Target, a head decoration protein from Hyphomicrobiales: MTVLTEKLGPGSCIIQEGDHFYSRDVVVVAAGVGVTYPANTVLGKITASGKYAIYNPANNDGSQTVAAILIYPVTGEDEATVLRRHCQVKAPILNWFSGATDNQKTAGITALAALGIIAR

Starting antibody Fv, heavy chain (HC) and light chain (LC): VH: EVQLVESGGGLVKPGGSLRLSCAASGFTFSDYAMHWVRQAPGKGLEWVSSIRQDGSVTYYADSVKGRFTISRDNSGNSLFLQMNSLRVEDTAVYYCARAATKSNLISARFNLANWGQGTLVTVSS VL: QSVLTQTPSASGTPGQRVTISCSGSRSNIGLSSVYWFQQFPGAAPQLLIYRNDKRASGVPARFSGSKSDTSASLAISGLRSEDEAHYYCAAVDFARRYLVFGGGTKVTVL

Modelled complex:
Amino acid sequence: MTVLTEKLGPGSCIIQEGDHFYSRDVVVVAAGVGVTYPANTVLGKITASGKYAIYNPANNDGSQTVAAILIYPVTGEDEATVLRRHCQVKAPILNWFSGATDNQKTAGITALAALGIIAR
Amino acid sequence: EVQLVESGGGLVKPGGSLRLSCAASGFTFSDYAMHWVRQAPGKGLEWVSSIRQDGSVTYYADSVKGRFTISRDNSGNSLFLQMNSLRVEDTAVYYCARAATKSNLISARFNLANWGQGTLVTVSS
Amino acid sequence: QSVLTQTPSASGTPGQRVTISCSGSRSNIGLSSVYWFQQFPGAAPQLLIYRNDKRASGVPARFSGSKSDTSASLAISGLRSEDEAHYYCAAVDFARRYLVFGGGTKVTVL
Repeated sequence: MTVLTEKLGPGSCIIQEGDHFYSRDVVVVAAGVGVTYPANTVLGKITASGKYAIYNPANNDGSQTVAAILIYPVTGEDEATVLRRHCQVKAPILNWFSGATDNQKTAGITALAALGIIAR
Repeated sequence: EVQLVESGGGLVKPGGSLRLSCAASGFTFSDYAMHWVRQAPGKGLEWVSSIRQDGSVTYYADSVKGRFTISRDNSGNSLFLQMNSLRVEDTAVYYCARAATKSNLISARFNLANWGQGTLVTVSS
Repeated sequence: QSVLTQTPSASGTPGQRVTISCSGSRSNIGLSSVYWFQQFPGAAPQLLIYRNDKRASGVPARFSGSKSDTSASLAISGLRSEDEAHYYCAAVDFARRYLVFGGGTKVTVL
């Protein structure tokens, strides 16, 4: 296991990732008009549009399943880099949907492991 | 016919300030993201700053963060660049540029189809 | 120091094919689309190619762009004297979140 250099500001949750941005993809993030998702927001993928929105297990559009972690803040709709695979992240500084319980956060962390995103 | 006309360039000493303007016509100004790109004499192009359609989000190159401020007046069809704490390395022709499309997506915003003629800023003792 | 690497010059005679290379990284060319700009002496840049290989309005078919992995190319087939200019590649860099440029290639028509 290689200890990752923690990045200040955007990407502050990253402990370890592959060289040359291999853990990252560019996706369309749809935060909503006037809404800002902060860095480290846990995202789900809306099946119909392919766009990423804040993960919430109560949703029914596909975003009820974790899919990525936002690296840079996004306001409204934009293309943004996300962590999609094969990395380690700091669990305590992940940003969850409003009202998330500790059990829901633990379930989300377990689900991220299926993507190869290990939150600890 | 899209037109972008820069003004406000000139000679200034290091540490000084200038305010650049870009007058836009021939399109609905508020529908497009706007950009400043500079070119030092005899050198290549360097992106400087961008601003979204409503002015709510601004972006800056690392070399100018904290010193330059981009703004826009949509009712006056004008884009601005306030340049403070100027350095010799800021000497360049400054171009105003418009995206080709109305989309806010970063790949669309930087599709720079229209450019002004540029205005020269010289920072020299 | 430009973020994208271009050779500084290229030359050809009328009718020849000239190819300009542009080298980057995954954070820019690898993750995003490539743009090419043409700049005649004393003039503002003009958009030539966008989305890797799409010609801007009014750009002749002899200009073509391509991208492979973290590199991009601009080809000028049937070189003409009016093609003498500087050519710049550009791409959004997703670590920086803005457009980065190559250092430019001066094309000379002999």

The site combined an acidic strand, Glu77 to Glu79, with a patch around Phe21, Val26, Tyr72 and Thr81. Initially the HC faced the acids and the LC covered the patch. Numbering is sequential along each chain, and residues without an HC or LC label belong to the target. Nothing was measured: all structures and effects on binding were computed.

## Trial 1

LC L31Y and LC F94W enlarged two residues that lay against Val26, with LC Phe94 also touching Thr81. With both in place, the binder plausibly bound worse than the starting sequence. No reliable pose emerged. The larger rings may have crowded the patch, but neither was tested alone.

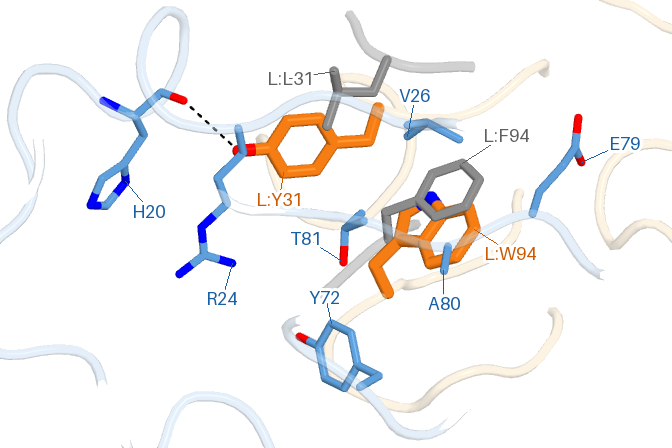
LC L31Y and F94W near Val26 and Thr81, with old side chains gray, new ones orange and target residues blue. Each close-up shows one of several predicted models, with close polar atoms joined by dashes; the discussion ignores those that don't recur across predictions.

## Trial 2

HC S107R replaced a CDR-H3 serine hydrogen-bonded to Glu79, and LC L31F replaced the CDR-L1 leucine on Val26. Modelled in complex, the variant was seemingly a stronger binder, and it became the parent sequence.

HC Arg107 kept the backbone hydrogen bond to Glu79 and added packing and a salt bridge. LC Phe31 lay against Phe21, Arg24 and Thr81, although LC Arg26 lost its hydrogen bonds to the target backbone. Charge pairing, broader aromatic contact or both could explain the gain.

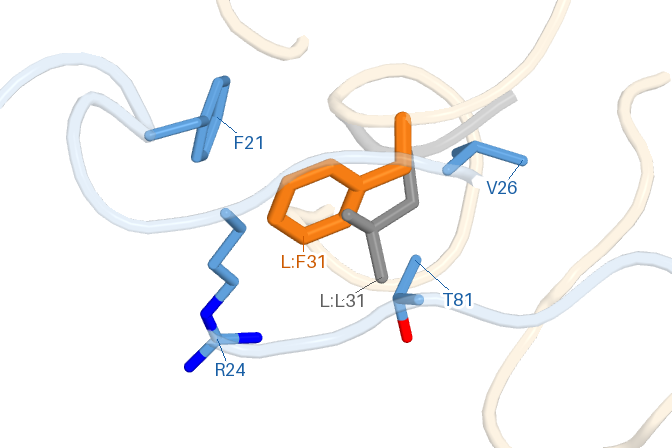
LC L31F near Phe21, Arg24, Val26 and Thr81, with the old binder laid onto the new pose.

## Trial 3

HC R107E reversed the charge paired with Glu79, while LC F94Y added a hydroxyl to the CDR-L3 ring touching Val26, Glu79, Ala80 and Thr81. Engineered into the parent sequence, the pair was predicted to loosen binding greatly. The complex could not be placed with confidence. Repulsion from Glu79 was a likely cause, though the hydroxyl may also have fitted poorly.

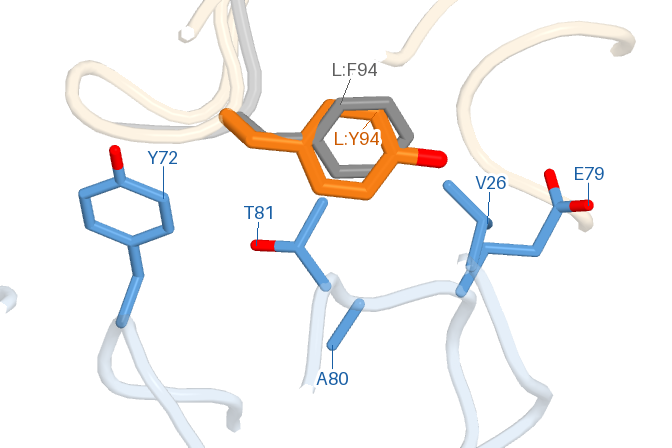
LC F94Y near Val26, Glu79, Ala80 and Thr81, with the variant laid onto the parent's pose.

## Trial 4

HC I106T put a smaller, polar side chain at a position whose backbone hydrogen-bonded to Asp78. According to the prediction, it bound far worse than the parent sequence, and its pose was uncertain. A backbone contact does not explain this; hydrophobic bulk may have helped shape CDR-H3.

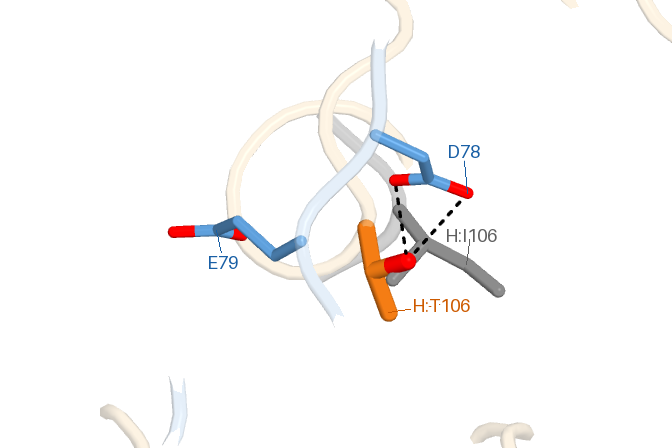
HC I106T beside Asp78 and Glu79.

## Trial 5

HC L105I moved the branch point of a side chain resting on Val28, Asp78 and Glu79. The modelled change was strongly affinity-reducing. Isoleucine touched Glu77 instead of Val28, while LC Phe31 and LC Phe94 both lost Thr81. Branching nearer the backbone perhaps shortened its reach and shifted the whole Fv.

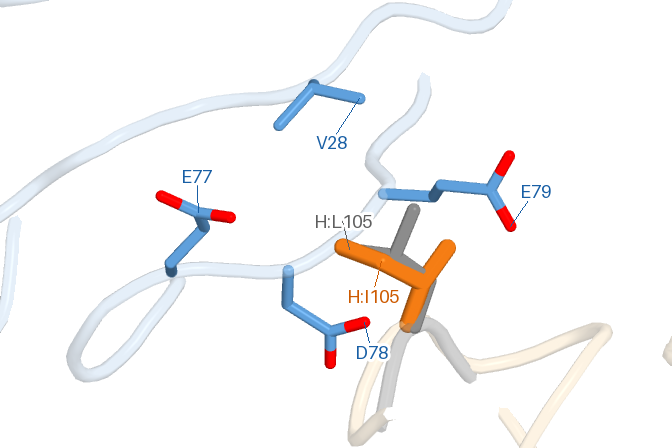
HC L105I with Val28 and Glu77 to Glu79.

## Trial 6

HC I106L altered the residue backbone-bonded to Asp78, and LC S27D added an acid where serine had no steady contact. With these mutations, the binder was expected to bind far better, and both were carried forward.

HC Leu106 kept the same bond. LC Asp27 formed a salt bridge with Arg24 and both hydrogen-bonded to and packed against Tyr72. These new contacts suggested that aspartate contributed, but the pairing left each mutation's share unknown.

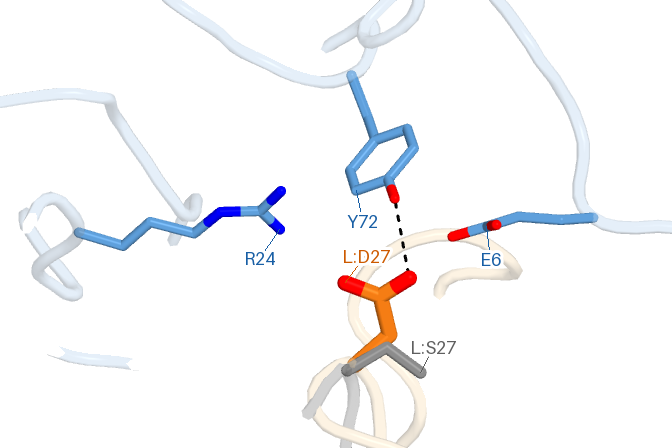
LC S27D with Glu6, Arg24 and Tyr72.

## Trial 7

LC R96K exchanged basic residues at a CDR-L3 position without lasting target contact. The modelled variant seemed about the same as a binder, and the parent sequence stayed. Lysine made no steady contact either, which probably explained the indifference.

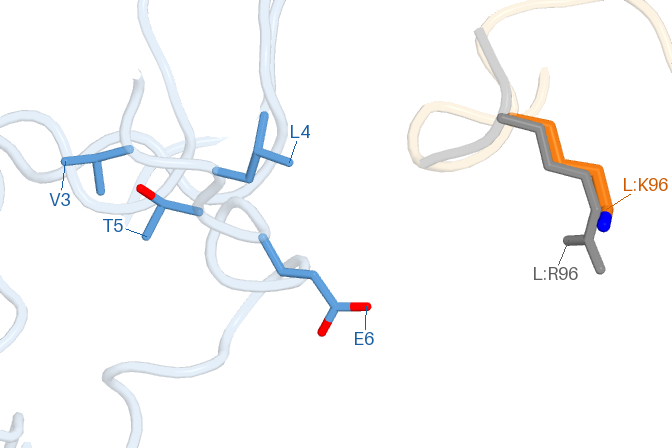
LC R96K with target residues Val3 to Glu6.

## Trial 8

HC R52Y replaced a CDR-H2 arginine salt-bridged to Asp78, and HC L105N replaced the leucine on Val28, Asp78 and Glu79. Together they were predicted to weaken binding sharply. No dependable pose remained. Losing either the charge pair or the hydrophobic contact could have been responsible.

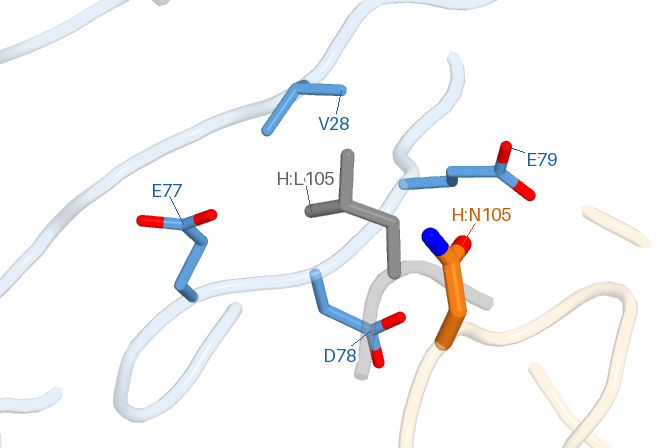
HC L105N near Val28 and Glu77 to Glu79.

## Trial 9

LC R26Y replaced an arginine that paired with Glu17 and touched Phe21, but also lay against the like-charged Arg24. The prediction had this variant binding better, and it became the parent sequence. Tyrosine packed against the helical His20 and Phe21. Aromatic contact and relief from repulsion apparently outweighed the lost salt bridge.

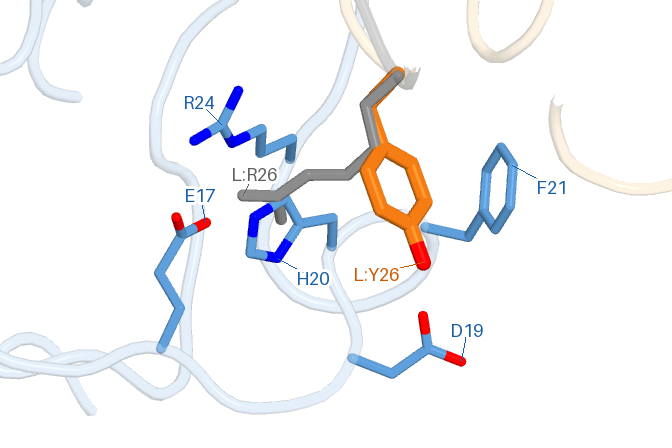
LC R26Y with Glu17, His20, Phe21 and Arg24.

## Trial 10

HC R109I substituted a hydrophobic residue for a CDR-H3 arginine paired with Asp78. The computed drop in affinity was large. Isoleucine made no steady contact, and although HC Arg52 picked up a salt bridge to Asp78, that seemingly could not substitute for one from position 109.

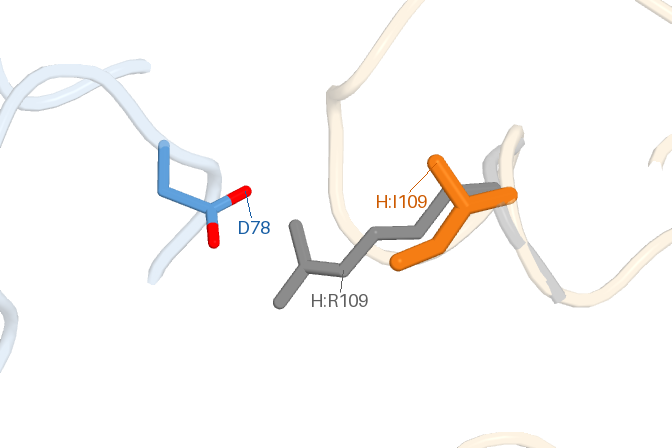
HC R109I beside Asp78.

## Trial 11

LC D27M replaced the aspartate engaging Arg24 and Tyr72. With methionine in place, predicted binding was far worse. It touched Tyr72 and Thr81 but made neither the salt bridge nor the hydrogen bond. New HC Arg52 bonds to Glu77 and Asp78 did not compensate, suggesting that the aspartate's polar contacts mattered more than packing.

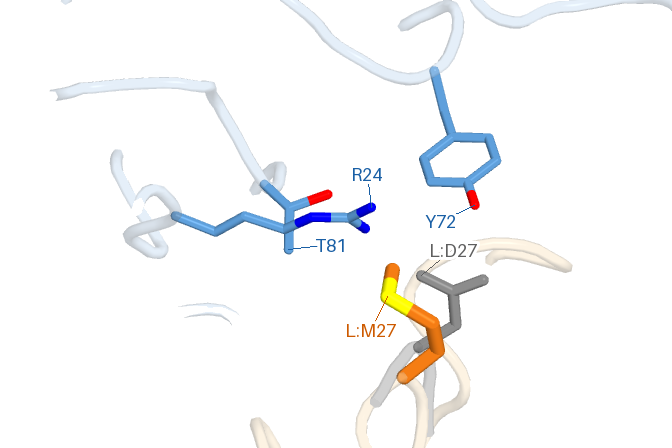
LC D27M with Arg24, Tyr72 and Thr81.

## Trial 12

LC F94L shrank the side chain spanning Val26, Glu79, Ala80 and Thr81. In the model, the variant was a much weaker binder. Leucine only grazed Val26, Tyr72 and Thr81, and LC Phe31 lost Thr81 too. The flat ring probably filled this space and supported its neighbour.

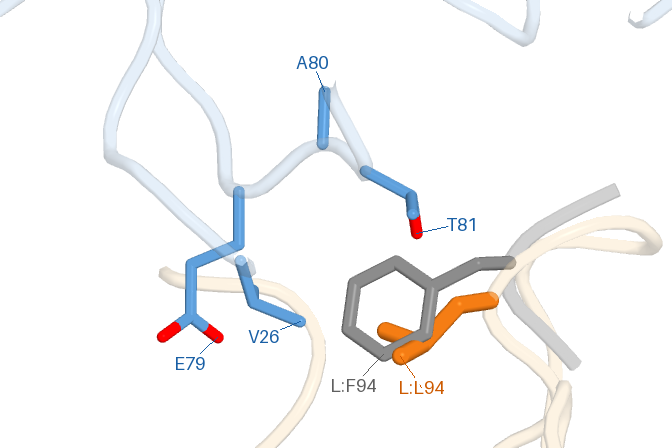
LC F94L with Val26, Glu79, Ala80 and Thr81.

## Trial 13

LC D27Y replaced the partner of Arg24 and Tyr72, while LC G30P changed a glycine that brushed Phe21. Introduced into the parent sequence, they loosened modelled binding severely. Tyrosine touched only Phe21, and proline made no steady contact. The lost polar bonds were again a plausible cause, though proline may also have distorted CDR-L1.

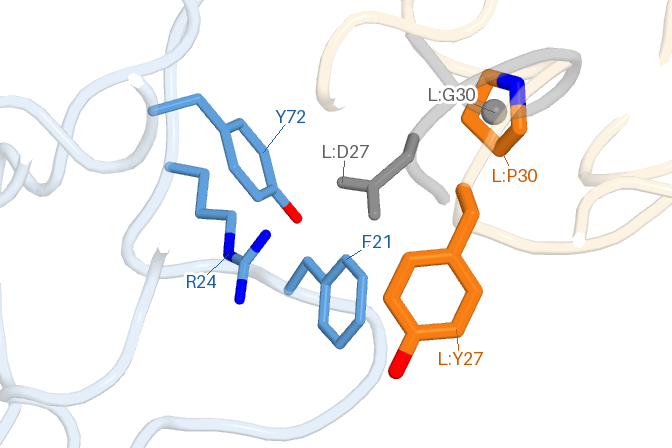
LC D27Y and G30P with Phe21, Arg24 and Tyr72.

## Trial 14

HC L105H put a polar ring in place of the leucine on Val28, Asp78 and Glu79. According to the prediction, it bound worse than the parent sequence. Histidine kept Val28 and Glu79 but lost Asp78, while HC Leu106 gained a backbone bond to Glu79. Retaining Val28 may explain why it cost less than isoleucine had.

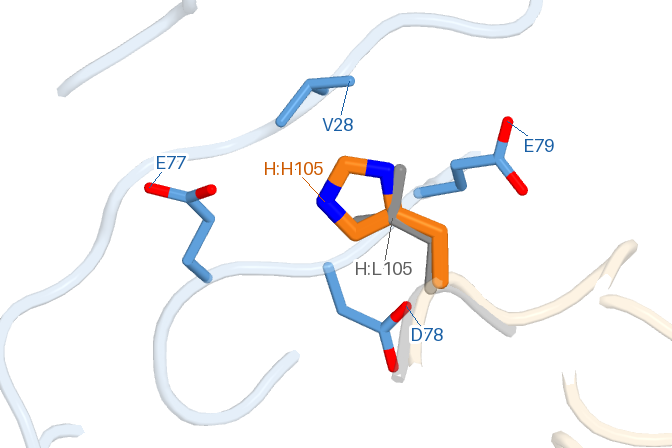
HC L105H with Val28 and Glu77 to Glu79.

## The final design

The best design came from trial 9 and carried HC I106L and S107R with LC R26Y, S27D and L31F. It was predicted to bind far better than the start, with a confidently modelled interface.

Final sequence: VH: EVQLVESGGGLVKPGGSLRLSCAASGFTFSDYAMHWVRQAPGKGLEWVSSIRQDGSVTYYADSVKGRFTISRDNSGNSLFLQMNSLRVEDTAVYYCARAATKSNLLRARFNLANWGQGTLVTVSS VL: QSVLTQTPSASGTPGQRVTISCSGSYDNIGFSSVYWFQQFPGAAPQLLIYRNDKRASGVPARFSGSKSDTSASLAISGLRSEDEAHYYCAAVDFARRYLVFGGGTKVTVL

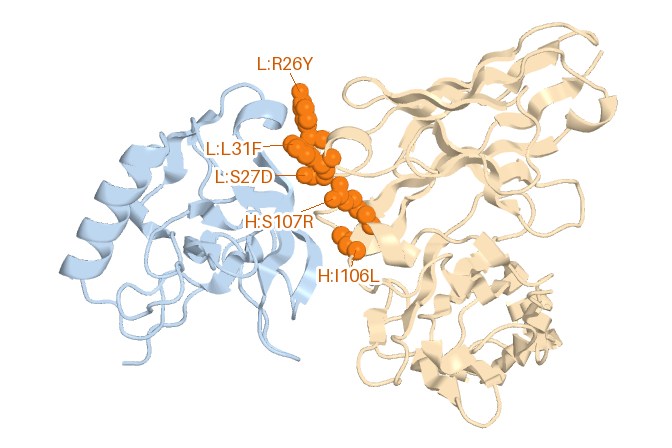
The final complex, with the target pale blue, the binder pale orange and side chains that differ from the start as orange spheres.

Along the acidic strand, the predictions favored arginines at HC 107 and 109, facing Glu79 and Asp78, with leucine at HC 105 reaching Val28 and a bulky hydrophobic residue at HC 106. On the neighbouring patch, they favored aspartate at LC 27 for Arg24 and Tyr72, tyrosine at LC 26 on His20 and Phe21, and phenylalanines at LC 31 and 94 over Val26 and Thr81. The evidence for HC Arg107 and LC Phe31 came only from paired mutations.

They argued against removing the salt bridges at HC 109 or LC 27, placing like charges near Arg24 or Glu79, shrinking LC Phe94, or introducing threonine at HC 106. At HC 105, even leucine's isomer was disfavored.